Engineer: The target is the YjcQ protein from Paenibacillus.

Target sequence: MKIKKNEAIMYLILKYIEQEEDPEFRKIDVEKKDFHAALEKINEAGLATNITFSRGSLLHRIKVAFTNGSRLTQAGRYFITDFESRVD

Starting minibinder: GPPRPGRSARIDLEELDAADDDALYELPGARVTARELRELVRAAEAWAARHPDEPDLLAPVPAPGSDRAFALLLTPRGRVIVFMSTRAREEAQ

Structure prediction before any mutation:
């Protein structure tokens, strides 16, 4: 099974949230744009709560992401379990 | 410190380049030497070069002595994150 880059980054972010540590693109060592894309997918899919974005007025690109107080949802826990079962 | 990532290993490429060939690295489901790990990284880079139309995939690389493949994420700060895939090796080649 192929592993998508965005999926792997989402997994790493959710593991930080699970362990009650702030996810940061520098901690994961990925490009900011890829980190923001993964967080956006997490938010759209309802995998974690308390994710907010600050966007530019012109192109609406994410400038800053806030994850303070983020918590996994049940769907987020299922995502982690499913991912781990696939890489086991 | 960083949380335990579960099913992945994070390798600093500068450290890897300087390591003794026989130094051991723990990867998901495998233990490899520094020499072997350098070969895996080179194979991942070669795979990416051959598949410019798939920029959104981790590079699949055959795991030595296994019918599985590693999936490698090459990072912009000189690191690689290694996952073990359960998919057949033929996708890696």

Analyst: The complexes are computer models, so every binding outcome is a prediction rather than a measurement.

Engineer: What does E91→L do in the binder?

Analyst: E91 sits in a loop with no stable target contact. The variant is predicted to bind about as well as the starting design, which remains the current lead. Leucine finds no partner either, though binder T75 gains a hydrogen bond to the backbone of target D29.

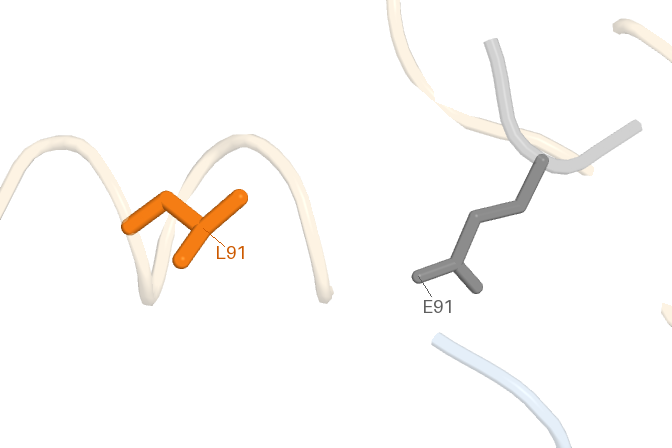
E91→L, with the old side chain gray and the new one orange; target residues, otherwise blue, are too distant to appear. Each close-up shows one of several predicted models, with close polar atoms joined by dashes; the text follows the consensus of the predictions, so the two can differ.

Engineer: How about D56→A, A71→S and S85→E?

Analyst: Loop residue D56 forms a backbone-to-backbone hydrogen bond with target K5. On the strands, A71 rests against target I3, and S85 grazes target M1 and R86. This combination is predicted to bind worse. No reliable bound arrangement emerges, but polar serine may suit the hydrophobic I3 poorly.

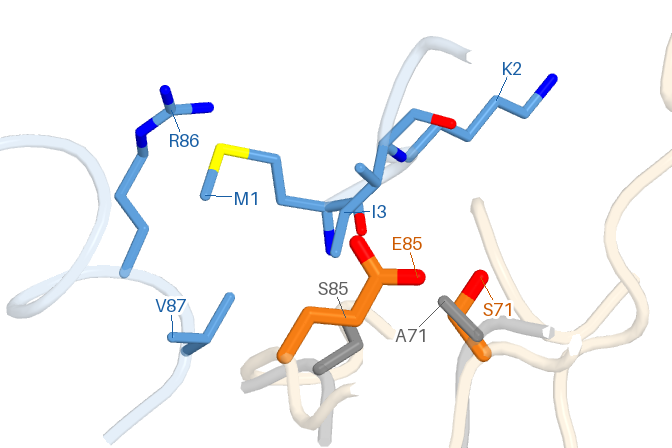
S85→E and A71→S, with target M1, I3 and R86.

Engineer: And D56→L with L58→V?

Analyst: D56 has that bond to target K5. In the same loop, L58 pairs its backbone with target I3 and nestles against target I3, K5 and A8. The variant is a poorer predicted binder. Its placement is uncertain; shorter, beta-branched valine might fill the site less well, though either mutation could be responsible.

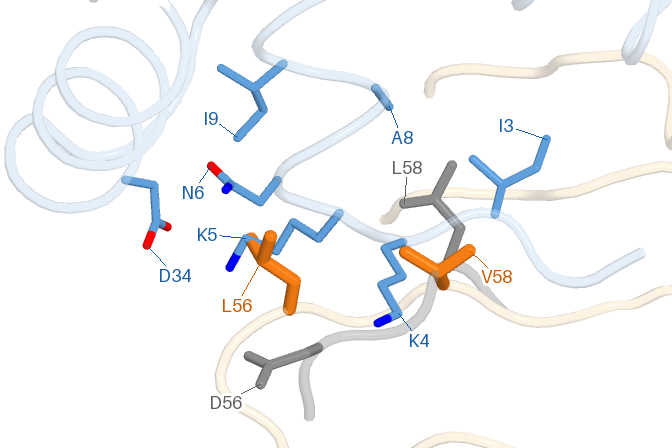
L58→V and D56→L, with target I3, K4, K5 and A8.

Engineer: What happens with M84→E alone?

Analyst: M84, on strand 6, only brushes target R86 and V87. With glutamate, the design is predicted to bind worse. The new contacts are unresolved, but a charge beside that hydrophobic valine is plausibly unfavorable.

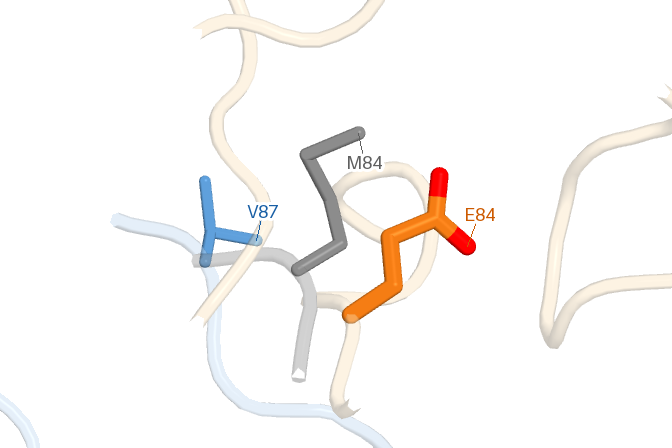
M84→E beside target V87.

Engineer: Take R4→M, L58→E and I81→V together.

Analyst: Loop residue R4 hydrogen-bonds through its backbone to target Q19, L58 covers target I3, K5 and A8, and I81 on strand 6 lightly touches target L12 and I28. Predicted binding is worse, with no dependable pose. Burying a charge at 58 is a possible cause, though it isn't isolated.

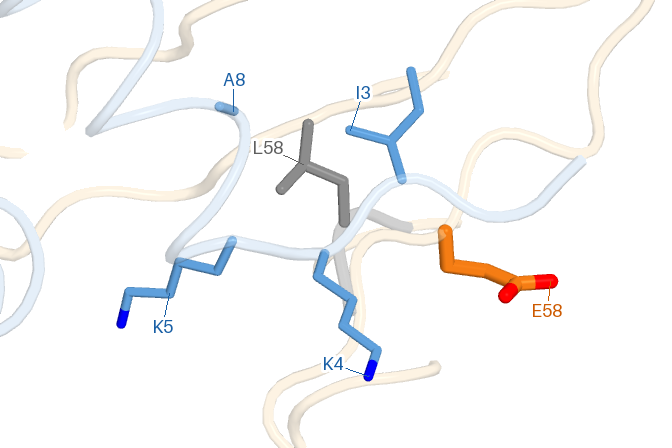
L58→E, with target I3, K4, K5 and A8.

Engineer: What about L58→Q and R87→G?

Analyst: L58 occupies that same patch, while loop residue R87 has no lasting target contact. The pair makes a poorer predicted binder. The model doesn't settle on a complex; glutamine may be too polar for the patch, or glycine may loosen its loop.

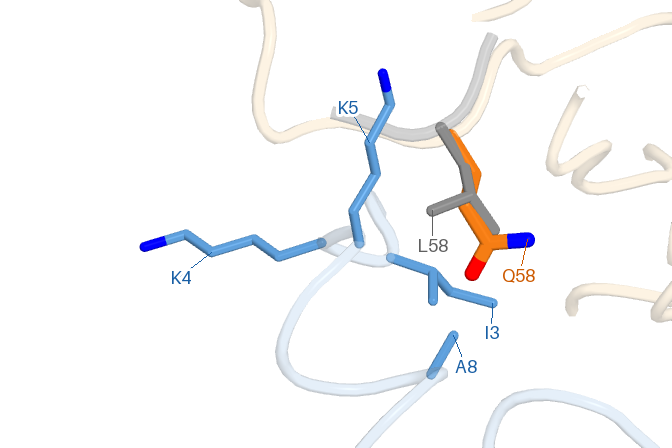
L58→Q, with target I3, K4, K5 and A8.

Engineer: And R68→E, T75→A and R77→D?

Analyst: Loop residue R68 hydrogen-bonds to the backbone of target D88. T75 on strand 5 and R77 in the following loop hold target D29 by a hydrogen bond and a salt bridge, respectively. The variant is predicted to bind worse. It has no trustworthy pose, but alanine lacks the bonding hydroxyl, and the new acids probably repel those aspartates.

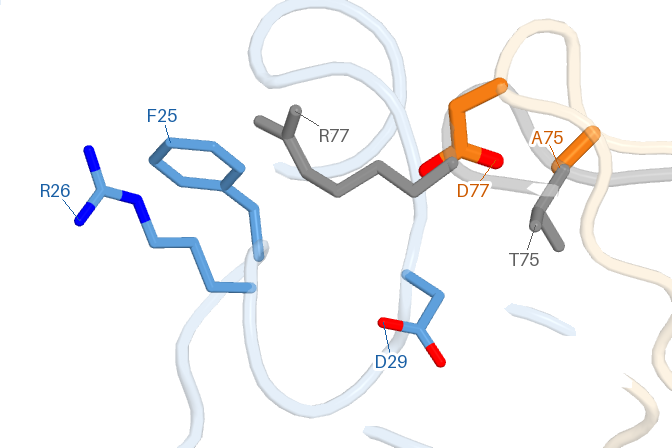
R77→D and T75→A, with target F25, R26 and D29.

Engineer: What does M84→P give?

Analyst: It replaces the methionine that skims target R86 and V87. This variant is predicted to bind better and becomes the current lead. Proline packs against target F83 and V87, suggesting that a compact nonpolar ring fits here. That apparently outweighs the contacts lost by binder L58, R68 and F83 with target A8, D88 and Y11, respectively.

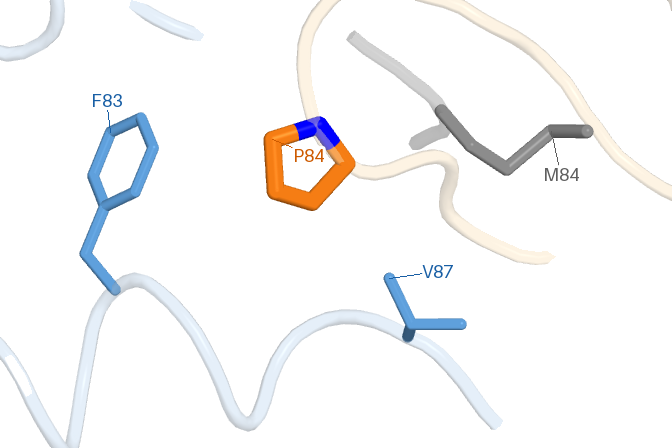
M84→P, with target F83 and V87.

Engineer: What about the binder's F83→L?

Analyst: This strand 6 ring lies against target A8, L12 and F83. Predicted binding is far worse. The variant can't be placed with confidence; leucine may lack the reach or shape to span that hydrophobic surface.

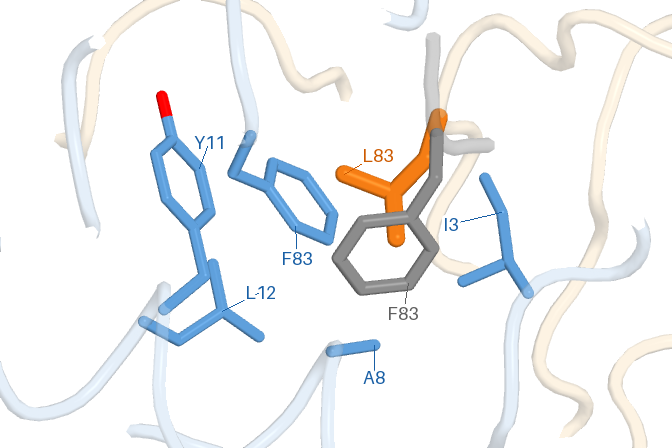
Binder F83→L, with target A8, Y11, L12 and F83.

Engineer: How do R10→I, L58→F and T75→R fare?

Analyst: R10 on strand 1 hydrogen-bonds to the backbone of target K27, L58 contacts target I3 and K5, and T75 bonds to target D29. The result is a far poorer predicted binder. No clear pose emerges. Larger residues at 58 and 75 may crowd the interface, but the effects can't be separated.

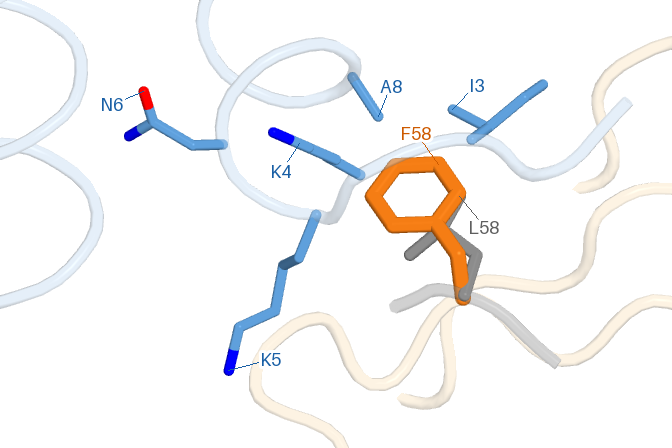
L58→F, with target I3, K5 and A8.

Engineer: And P5→I?

Analyst: In the current lead, loop residue P5 just grazes target Y11. Isoleucine gives a better predicted binder and is carried forward. It settles against target L12, K15 and Y16, probably burying more nonpolar surface. Binder L58 and F83 regain target A8 and Y11, and binder R77 gains a salt bridge to target D29, while binder P3 and T86 lose contacts.

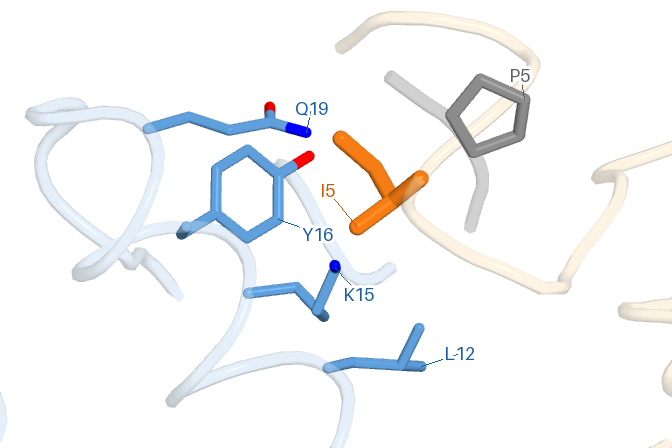
P5→I, with target L12, K15, Y16 and Q19.

Engineer: What does L58→M do by itself?

Analyst: L58 again touches target I3, K5 and A8, with its backbone bond to I3. The variant is predicted to bind worse. Methionine keeps all of those contacts, and binder P55 adds a backbone hydrogen bond to target K5, so the contacts don't explain the decline.

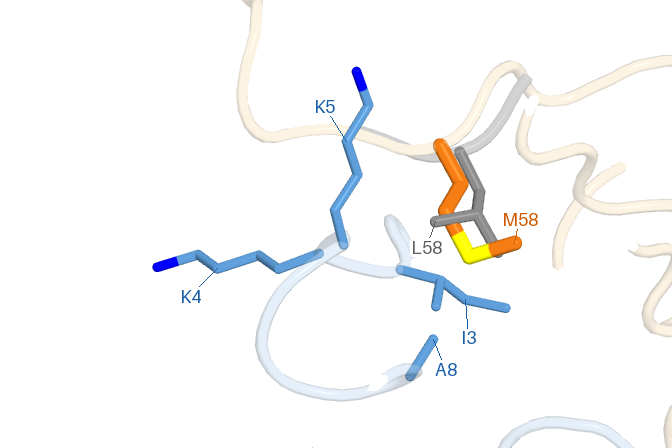
L58→M, with target I3, K4, K5 and A8.

Engineer: Consider R10→M with F83→M.

Analyst: R10 bonds to the backbone of target K27, and binder F83 covers target A8, Y11, L12 and F83. This variant is predicted to bind better, so both mutations join the current lead. M10 lies against target I28 and D29, while M83 keeps the ring's partners, perhaps reaching where leucine cannot. Binder I81 now packs against target I28, and binder R68 recovers its bond to target D88. Neither mutation can be credited alone.

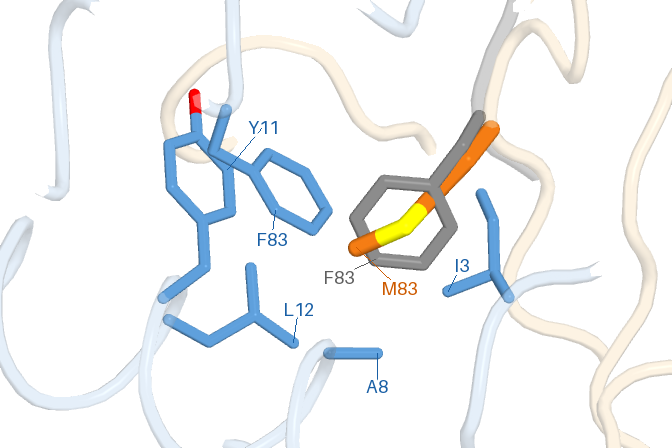
Binder F83→M, with target A8, Y11, L12 and F83.

Engineer: How about E15→D and L58→W?

Analyst: E15, on helix 1, makes no consistent target contact; L58 sits against target I3, K5 and A8. The variant is predicted to bind far worse. Its pose is unresolved. Tryptophan is plausibly too bulky, although aspartate could also weaken the helix.

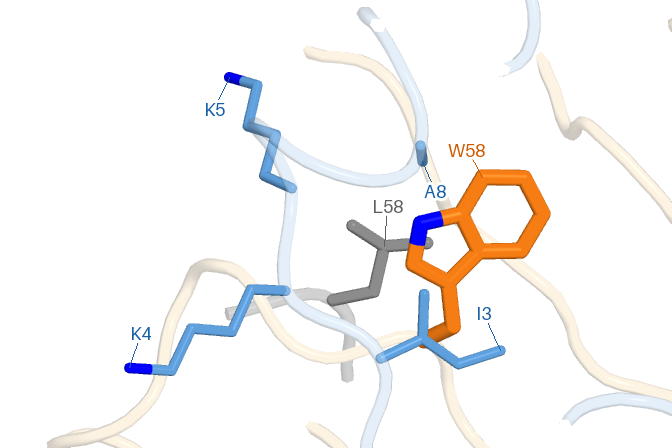
L58→W, with target I3, K4, K5 and A8.

Engineer: And A69→G, T86→N and A88→P?

Analyst: A69 on strand 5 and A88 in a loop have no steady target partners, while loop residue T86 brushes target R86 and V87. This is a better predicted binder and becomes the current lead. N86 hydrogen-bonds to the backbone of target R86, and binder I81 gains packing with target L12. The new bond may help, though G69 and P88, still without stable contacts, could act through backbone shape.

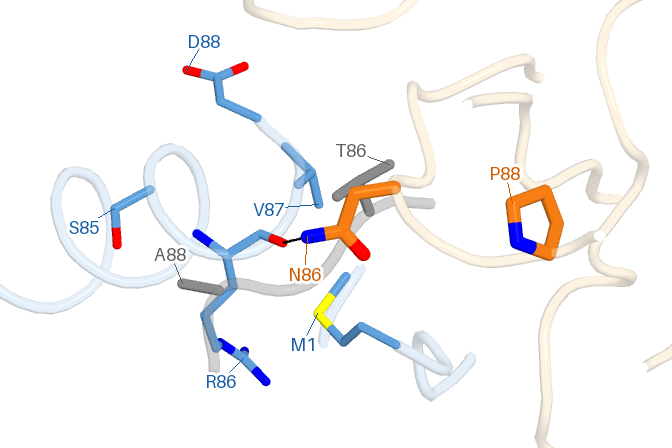
T86→N and A88→P, with target R86, V87 and D88.

Engineer: What happens with I81→Y?

Analyst: I81 now rests against target L12 and I28. Tyrosine makes a far poorer predicted binder. It keeps both partners and hydrogen-bonds to the backbone of I28, but binder M10 loses target I28 and D29, and binder M83 loses target Y11. The larger ring probably displaces its neighbors, costing more than the new contacts return.

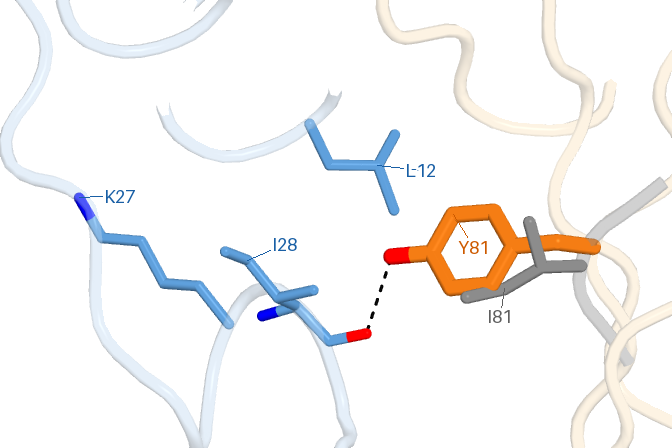
I81→Y, with target L12, K27 and I28.

Engineer: And E36→A?

Analyst: E36, on helix 2, has no persistent contact with the target. The variant is predicted to bind worse. Alanine makes no stable contact either, and binder N86 gains packing with target D88, so the interface offers no explanation.

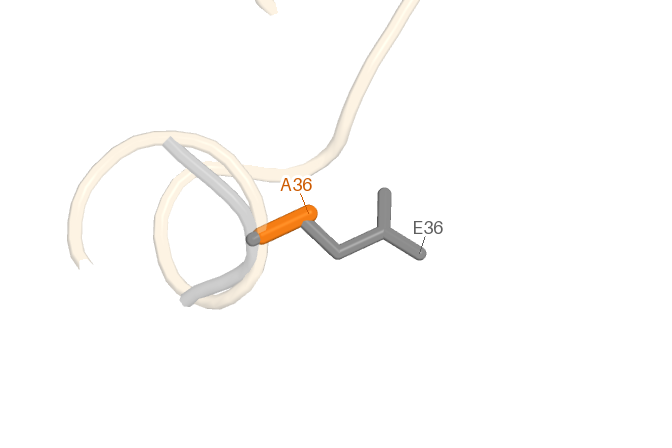
E36→A, with no target residue near enough to show.

Engineer: Which design comes out best overall?

Analyst: The current lead, carrying P5→I, R10→M, A69→G, F83→M, M84→P, T86→N and A88→P. It is predicted to bind far better than the start, and its interface is modeled with confidence.

Final sequence: GPPRIGRSAMIDLEELDAADDDALYELPGARVTARELRELVRAAEAWAARHPDEPDLLAPVPAPGSDRGFALLLTPRGRVIVMPSNRPREEAQ

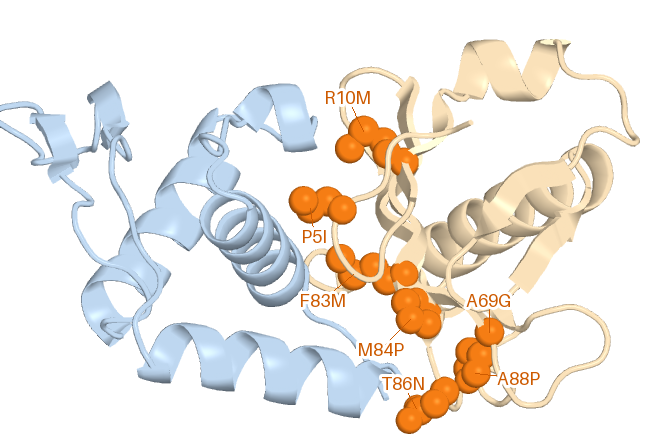
The final complex, with the target pale blue, the binder pale orange and the mutated side chains as orange spheres.

Engineer: What does this target want from a binder?

Analyst: The predictions favor nonpolar side chains of the right size and shape. That means leucine at 58 against target I3, K5 and A8; methionine or phenylalanine at 83 across target A8, Y11, L12 and F83; and isoleucine at 81 against target L12 and I28. Isoleucine at 5, beside target K15 and Y16, and proline at 84, beside target V87, each help as single mutations. Methionine at 10 and asparagine at 86 are supported only in combinations.

Polar contacts surround that packing. Binder D56 and L58 pair with the target's backbone, binder E54 forms a salt bridge with target K2, binder T75, R77 and R79 hold target D29, and binder R7 and R68 engage target D88.

The predictions argue against replacing binder L58, since every such variant fares worse, though only methionine appears alone. They also disfavor leucine at 83, tyrosine at 81, glutamate at 84, alanine at 36, and jointly removing the polar partners of target D29 and D88 at 68, 75 and 77.